# Designing a minibinder against a bacterial Calx-beta domain

How can a small protein displace water from a surface that mixes exposed backbone, aromatic rings and charges? That is the problem posed by this bacterial Calx-beta domain-containing protein.

Target: MSNATFSWSDSWTATSIFEASIGNGSDATSAAISNDGKIATEISVEVAYGTTATEGVKVYVLRDGVAYETENDKPFGMSLQYSTSTSYRKTFTVRGDEVSRFKILITNDSGDTVDASAYYKQLDSVNIA

Starting 63-residue binder: SPYEELKKQGPKLLDELKGETVDVKNSPPGSKLVIPVKDKDGKPKDLIIEFEDENKAKVIIKD

Modelled complex:
């Protein structure tokens, strides 16, 4: 037992990317997520791949809460693991000192349509006795 | 920011966390938080918190 408690928000919050159908060659961008006043935000992305998928989607964090078209506006990204007709989930953390406001961008070049949802949970406080 | 205020409490965090499981509320399982802090001697440390389940996290202190 320690004298510190880490308190995350009570539940996952859905972003505007929720059960979104993203066509091959297309993307989806969430509404802005505020990291202001938070220690960290944990992002969870779930993707259901289609029958003709040959690669994973890519997930990016867009700084300043604005969707941008250049690589300089996508400072953090990852590819999700894929398998045809299979769902995958991946989580990652955005620290409170990395960005005060951001958006999630999911790009789909998988070879098929995907269904995608992105959620977040936030670390609101650490109480140190 | 709350993150920056937490980093300023580096010595207290390192002392209180002791490298064991800590109390958490509603944690997202499988997440990891790295907090770069300094100990009371000013030496840099990485405080690594691995959230194992909704009520439990593991603490690792790395030089």
């Amino acid at each position: 037992m320690s004298n510190a408690t880490f308190s995350w928000s009570d539940s996952w919050t859905a972003t505007s990317i929720f059960e979104a159908s993203i066509g091959n060659g297309s993307d989806a961008t969430s509404a802005a997520i505020s990291n202001d006043g938070k220690i960290a935000t944990e992002i969870s992305v779930e993707v259901a791949y289609g029958t003709t998928a040959t690669e994973g989607v890519k997930v990016y964090v867009l700084r300043d809460g604005v969707a941008y078209e250049t690589e300089n506006d996508k400072p953090f990204g990852m590819s999700l693991q894929y398998s045809t007709s299979t769902s995958y989930r991946k989580t990652f953390t955005v620290r409170g000192d990395e960005v005060s406001r951001f958006k999630i961008l999911i790009t789909n070049d998988s070879g098929d349509t995907v269904d995608a949802s992105a959620y977040y949970k936030q670390l609101d406080s650490v109480n140190i006795a | 920011s709350p993150y920056e205020e937490l980093k300023k409490q580096g010595p207290k965090l390192l002392d209180e966390l002791k490298g064991e499981t800590v109390d958490v509320k509603n944690s997202p399982p499988g997440s990891k938080l790295v907090i770069p802090v300094k100990d009371k001697d000013g030496k840099p440390k990485d405080l690594i918190i691995e959230f194992e389940d909704e009520n439990k996290a593991k603490v690792i202190i790395k030089d």

All structures and binding effects here are computed predictions, with no experimental measurement behind them. The binder pairs its first strand with the target's Phe6 and Trp8, sets the following loop against Trp8, and extends its helix from Asp97 to Ile128 of the target. Each mutant is built from, and compared with, the best design so far.

## Q9M/E16Y/D23V/P28D

The binder's Gln9 grazes target Ile128, Glu16 hydrogen-bonds to Asn3, Asp23 pairs with Phe6, and Pro28 nestles among Trp8, Trp12, Glu42 and Lys121. What if all four change?

Predicted affinity is far lower, with no reliable pose. Aspartate beside target Glu42 may be repelled, but no substitution is tested alone.

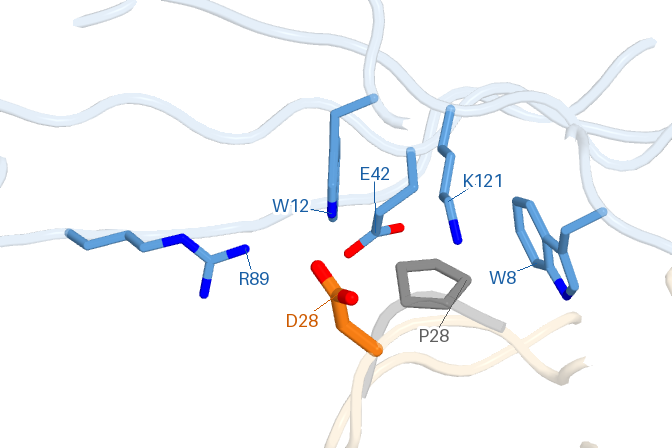
P28D overlaid on the earlier pose near target Trp8, Trp12, Glu42 and Lys121, with the old side chain gray, the new orange and target residues blue. These views use one predicted model apiece and draw its polar contacts as dashes; the discussion ignores those that don't recur across predictions.

## P28H/L33K

How do histidine in that same niche and lysine replacing the binder's Leu33, which lies against target Arg95, fare?

They are predicted to destabilize the complex greatly, leaving its geometry uncertain. Losing proline's rigidity or bringing positive charge toward Arg95 could be responsible.

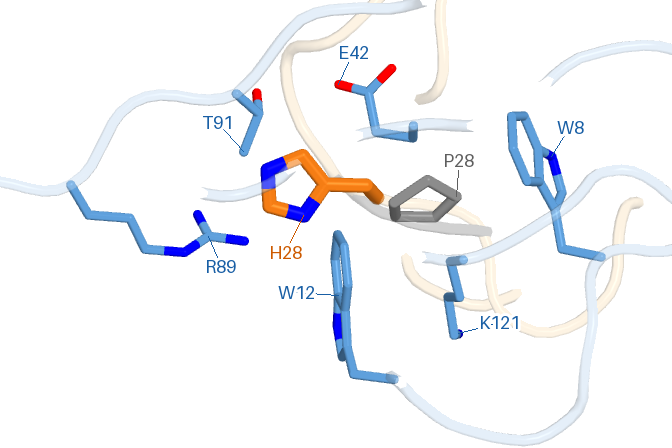
P28H overlaid on the earlier pose near target Trp8, Trp12 and Glu42.

## Y3N/L6Y/E16N/N26G

Binder Tyr3 covers target Ile39 and Arg95 through Asp97, Leu6 touches Val126, Glu16 meets Asn3, and Asn26 hydrogen-bonds to Trp8, Asp10 and Lys121. What does replacing them do?

The predicted effect is negative, and no dependable pose emerges. Removing both an aromatic ring and a hydrogen-bonding amide plausibly weakens separate parts of the interface.

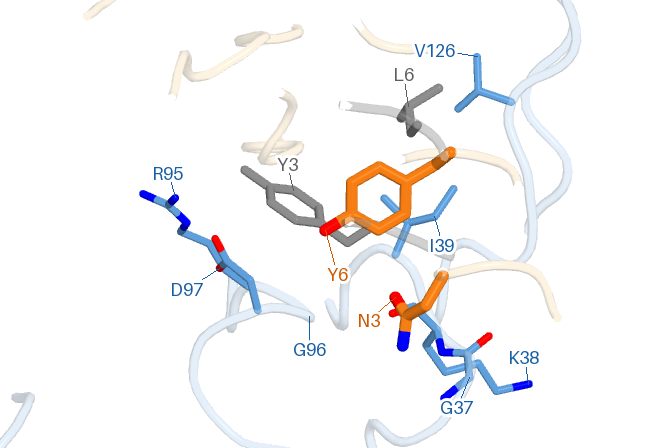
Y3N/L6Y near target Ile39, Arg95, Asp97 and Val126.

## E4F/K7S/Q9E/L33A

Binder Glu4 and Lys7 lie near target Asp97, Gln9 brushes Ile128, and Leu33 rests on Arg95. How much do these side chains matter?

Predicted affinity is essentially unchanged, so the starting design stays. Glu9 contacts Ile128, while Ala33 and binder Tyr3 lose Arg95. Relieving the repulsion between Glu4 and Asp97 may offset those losses.

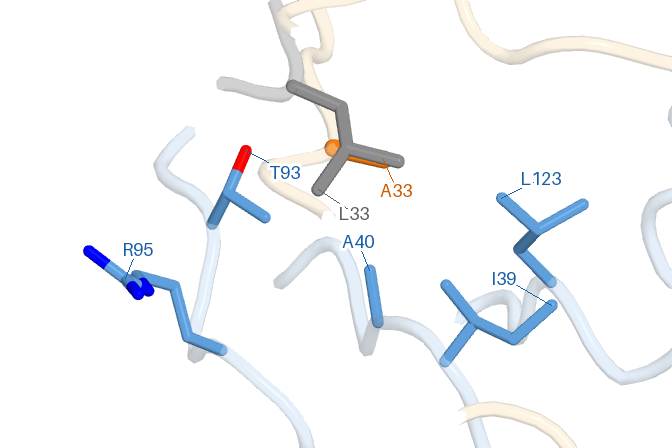
L33A near target Ala40, Arg95 and Leu123.

## Y3F/L17F

Binder Tyr3 hydrogen-bonds to target Arg95, while Leu17 only skims Ala4 and Phe6. What does phenylalanine at both positions bring?

Predicted affinity is higher, and this becomes the best design so far. Phe3 still covers Arg95 through Asp97 without the hydrogen bond, and Phe17 spreads over target Ser2, Asn3 and Ala4. That broader coverage may explain the gain, though the substitutions arrive together.

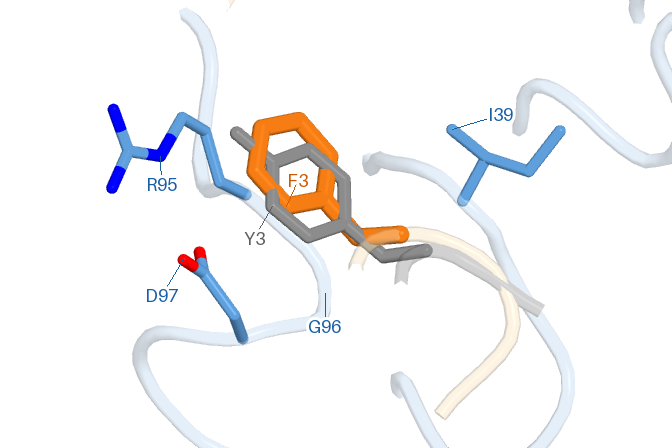
Y3F near target Ile39, Arg95, Gly96 and Asp97.

## D23F/K25E/S27A/P28T

The binder's Asp23 and Lys25 pair with the target strand and touch Thr5, Ser27 grazes Trp8, and Pro28 sits against it. What follows from remodelling this stretch?

The mutant is predicted to destabilize the complex. Glu25 hydrogen-bonds to target Ser7, and Thr28 to Glu42 and Lys121, but Phe23 leaves Thr5, Thr28 leaves Trp8, and binder Asn26 loses its bond to Asp10. The new bonds apparently cannot compensate.

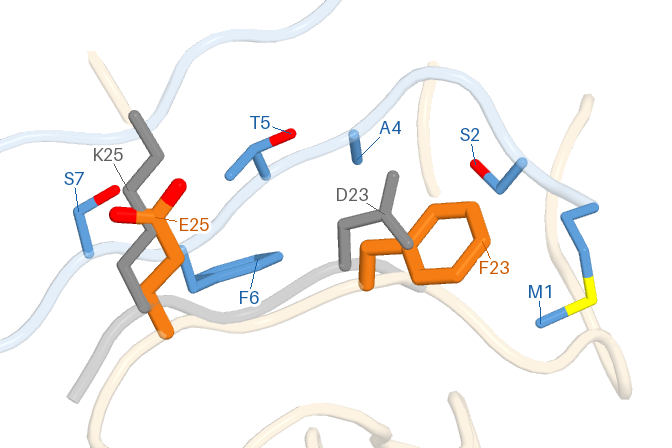
K25E/D23F near target Ala4, Thr5, Phe6 and Ser7.

## F3Y/K7L/Q9K/F17L

Binder Phe3 covers target Arg95 through Asp97, Lys7 has no steady partner, Gln9 now touches Ile128, and Phe17 covers Ser2 through Ala4. What happens when both phenylalanines revert alongside two other helix substitutions?

Predicted affinity is lower. Tyr3 regains target Ile39 and Lys9 keeps Ile128, but Leu17 scarcely reaches Ala4 and binder Pro2 loses Lys38 and Ile39. Thinner packing is a likely cause.

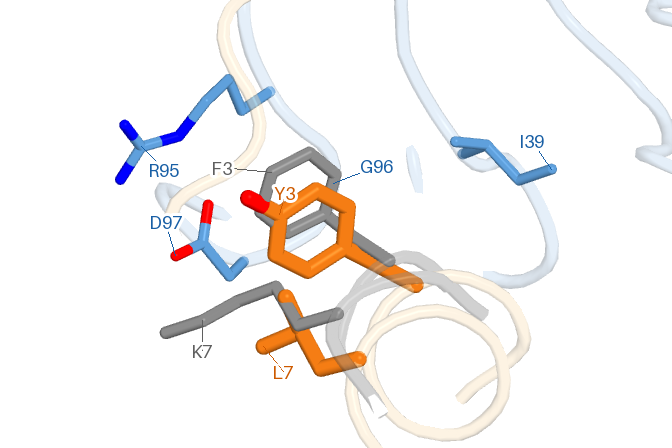
F3Y/K7L near target Ile39, Arg95 and Asp97.

## D23E

Binder Asp23 touches target Thr5 and makes backbone hydrogen bonds with Ala4 and Phe6. What does an extra methylene do?

The predicted effect is negative. Glu23 adds a hydrogen bond to Thr5, yet binder Gln9, Phe17 and Val22 lose Ile128, Asn3 and Ala4, respectively. Other contacts form, so the cause is unclear.

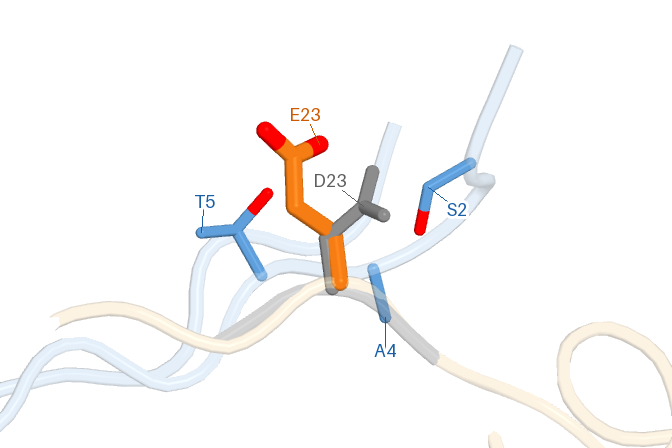
D23E near target Ser2, Ala4 and Thr5.

## L13A

Binder Leu13 leans on target Ile128. How does a lone methyl group compare?

Predicted affinity is lower. Ala13 makes no lasting contact, and binder Lys12 also loses Ile128, suggesting that leucine's nonpolar reach holds the helix there.

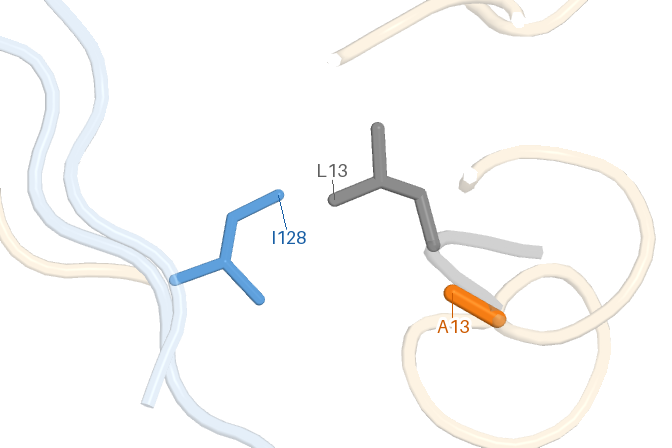
L13A beside target Ile128.

## F3H

Binder Phe3 lies across target Arg95, Gly96 and Asp97. How does a smaller, more polar ring perform?

Histidine is predicted to destabilize the complex. It retains only Asp97, and binder Lys32 loses its backbone bond to Thr93. This patch seems to prefer nonpolar coverage.

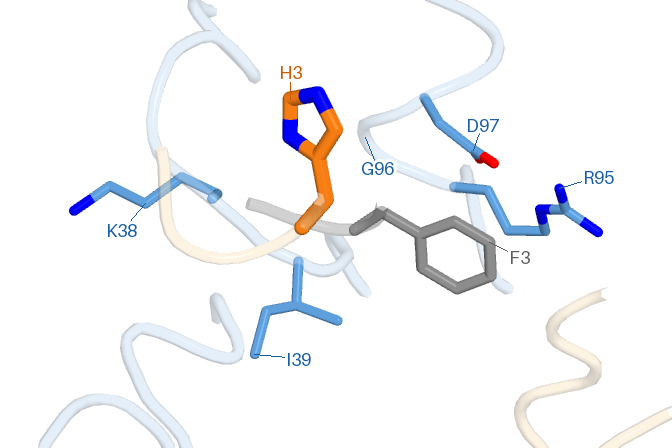
F3H near target Arg95, Gly96 and Asp97.

## V22L/D23E

Binder Val22 touches target Ala4 and Phe6, next to the strand-pairing Asp23. What if both grow longer?

The predicted effect is negative. Leu22 keeps its partners and Glu23 bonds to Thr5, but the backbone bond to Ala4 disappears. D23E alone is already unfavorable, so leucine's share is uncertain.

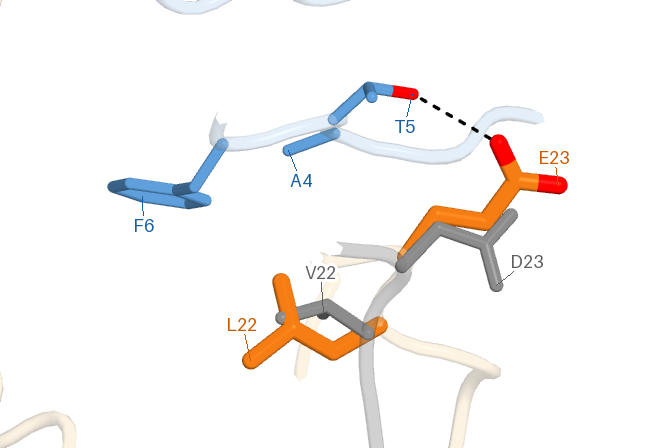
D23E/V22L near target Ala4, Thr5 and Phe6.

## S27R

Binder Ser27 makes only glancing contact with target Trp8. What would arginine do, with target Glu42 nearby?

Predicted affinity is far lower, and the pose becomes unreliable. The loop probably lacks room for so long a side chain.

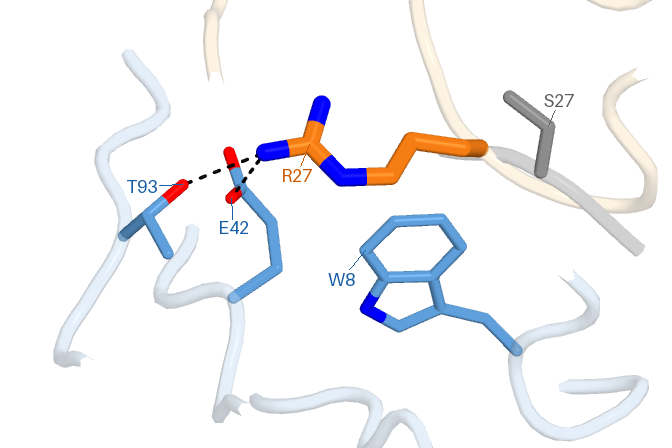
S27R near target Trp8, Glu42 and Thr93.

## F17L/K25E

Binder Phe17 covers target Ser2 through Ala4, and Lys25 lies along Thr5 and Ser7. How do leucine and glutamate compare?

The pair is predicted to destabilize the complex. Glu25 bonds to Ser7, but Leu17 only brushes Ala4 and Phe6, and binder Val22 loses Ala4. Lost packing may again outweigh a new hydrogen bond.

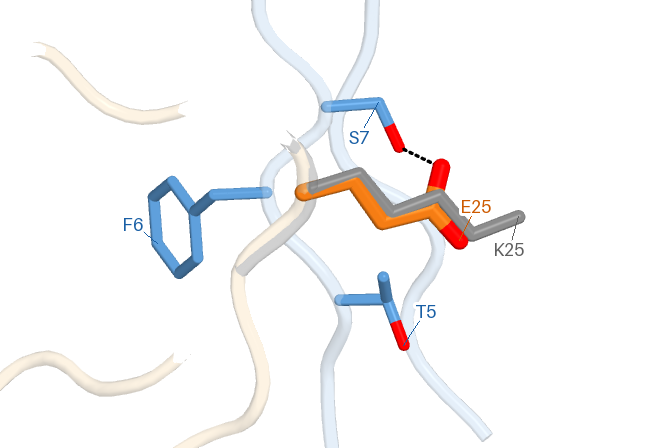
K25E near target Thr5, Phe6 and Ser7.

## F3L/F51H

Binder Phe3 covers target Arg95 through Asp97, while Phe51 meets Phe6 and Trp8. What comes of exchanging both rings?

The predicted effect is about neutral, and the mutant is not kept. Leu3 trades Arg95 for Ile39, while His51 has no steady partner. A new salt bridge from binder Lys7 to target Asp97 may compensate.

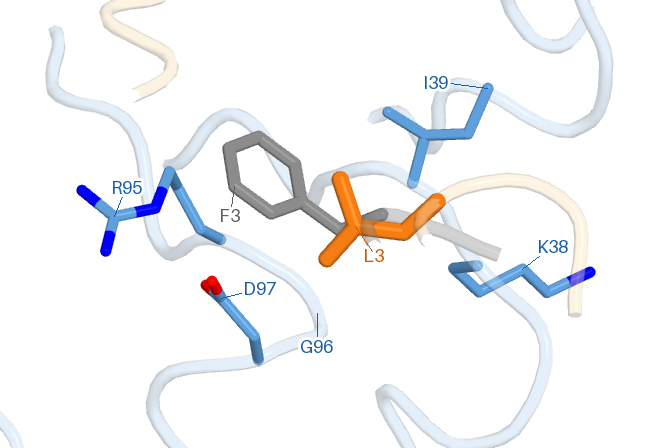
F3L near target Ile39, Arg95 and Asp97.

## E4K/L13W/S27I/K32Q

Binder Glu4 sits near target Asp97, Leu13 on Ile128 and Ser27 beside Trp8, while Lys32 bonds through its backbone to Thr93. How does this mix of charge and size changes fare?

The predicted effect is strongly negative, with no trustworthy pose. Bulk at binder position 13 or 27 could overwhelm any benefit from reversing Glu4's charge.

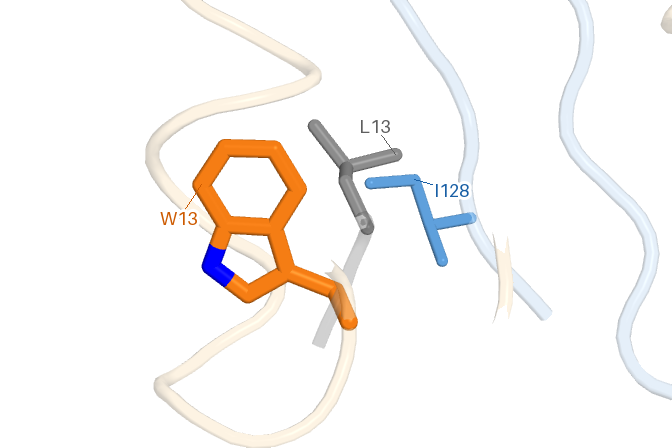
L13W overlaid on the earlier pose beside target Ile128.

## K25R

Binder Lys25 runs along target Thr5 and Ser7, its backbone paired with Phe6 and Trp8. Is arginine equivalent?

Predicted affinity is lower. Arg25 preserves the pairing but loses Thr5, and binder Val22 loses Ala4. With the charge unchanged, shape probably makes the difference.

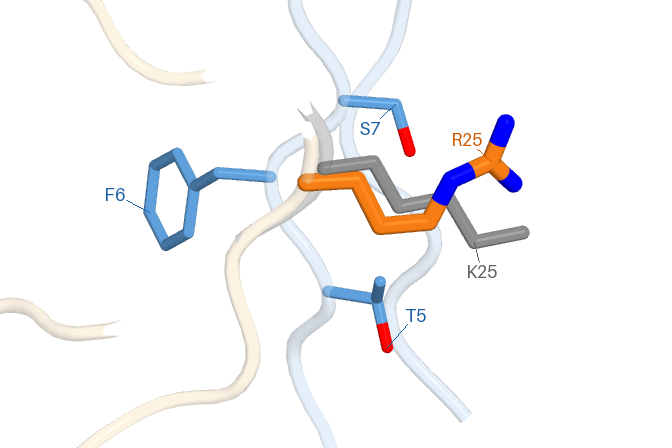
K25R near target Thr5, Phe6 and Ser7.

## P2W

Binder Pro2 starts the helix against target Gly37, Lys38 and Ile39. What does a large indole do here?

It is predicted to destabilize the complex severely, and no clear pose remains. Tryptophan likely crowds a spot that compact proline fits.

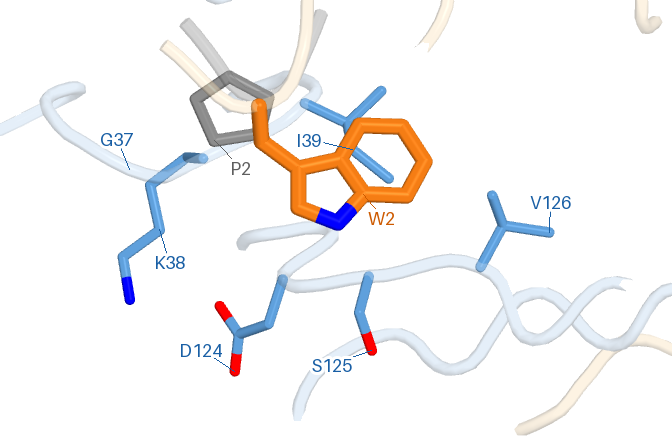
P2W near target Gly37, Lys38, Ile39 and Val126.

## S31A

Binder Ser31 hydrogen-bonds to target Glu42. What is its hydroxyl worth?

Without it, predicted affinity is higher, giving a new best design so far. Ala31 still touches Glu42 and adds target Trp8. A methyl against the indole may be worth more than a hydrogen bond that competes with water.

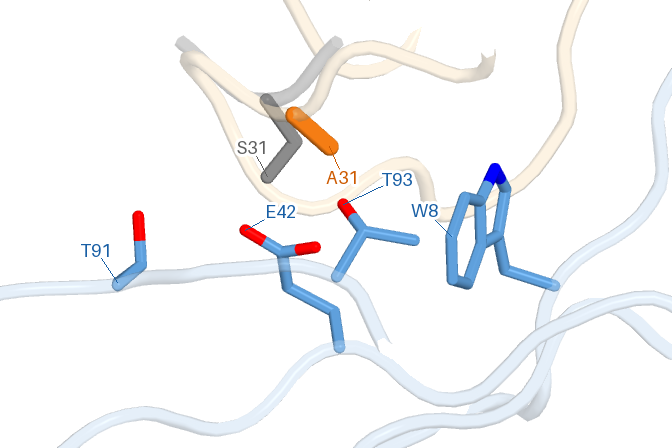
S31A near target Trp8, Glu42 and Thr93.

## P11L/D23E/V24A/S27A

Binder Pro11 has no steady target partner, Asp23 touches Thr5, Val24 rests on Phe6, and Ser27 skims Trp8. What do these substitutions do together?

They are predicted to stabilize the complex greatly and are kept. Ala27 settles against Trp8, Glu23 bonds to Thr5, and Ala24 eases away from Phe6. Leu11 remains off the interface, though replacing proline may steady the helix. D23E alone and S27A in another combination were unfavorable, so the contacts do not fully explain the gain.

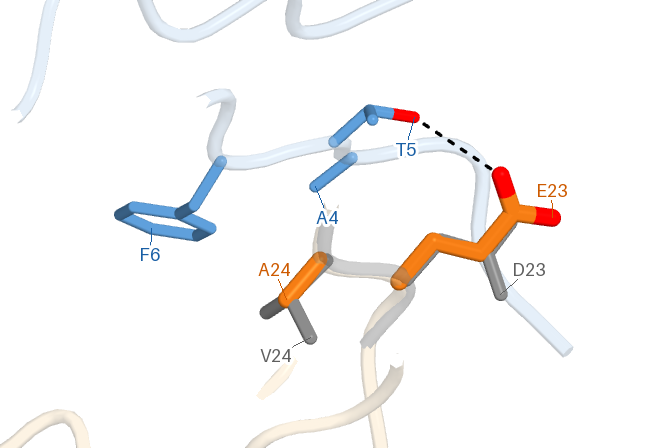
D23E/V24A near target Ala4, Thr5 and Phe6.

## What this target wants

The best design overall carries Y3F/P11L/L17F/D23E/V24A/S27A/S31A, with a confidently modelled interface and far higher predicted affinity than the start.

Its sequence: SPFEELKKQGLKLLDEFKGETVEAKNAPPGAKLVIPVKDKDGKPKDLIIEFEDENKAKVIIKD

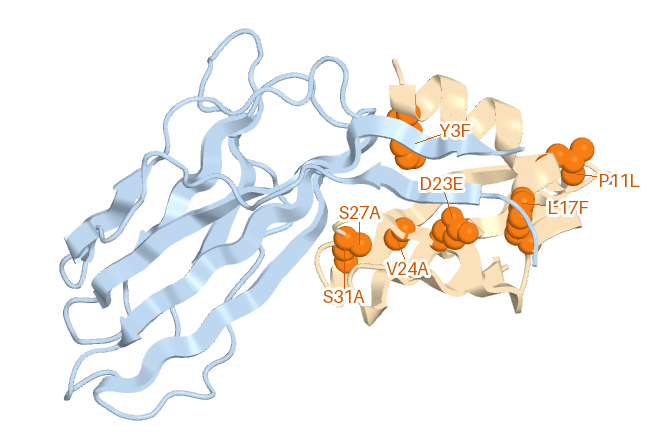
The whole final complex, with the target pale blue, the binder pale orange and side chains that differ from the start as orange spheres.

The predictions favor a binder strand whose positions 23 and 25 pair with the backbone of target Ala4, Phe6 and Trp8, with lysine preferred to arginine at 25. Around target Trp8, they favor compact side chains: the binder's Ala27, Pro28 and Ala31, with Asn26 bonding to target Asp10 and Lys121.

Along the binder helix, they favor proline at 2 against target Gly37 through Ile39, a nonpolar residue at 3 by Gly96 and Asp97, leucine at 13 on Ile128, and probably phenylalanine at 17 over Ser2 through Ala4.

They disfavor bulk at binder positions 2 and 27, histidine at 3, shortening Leu13, and giving up close packing for an extra side-chain hydrogen bond.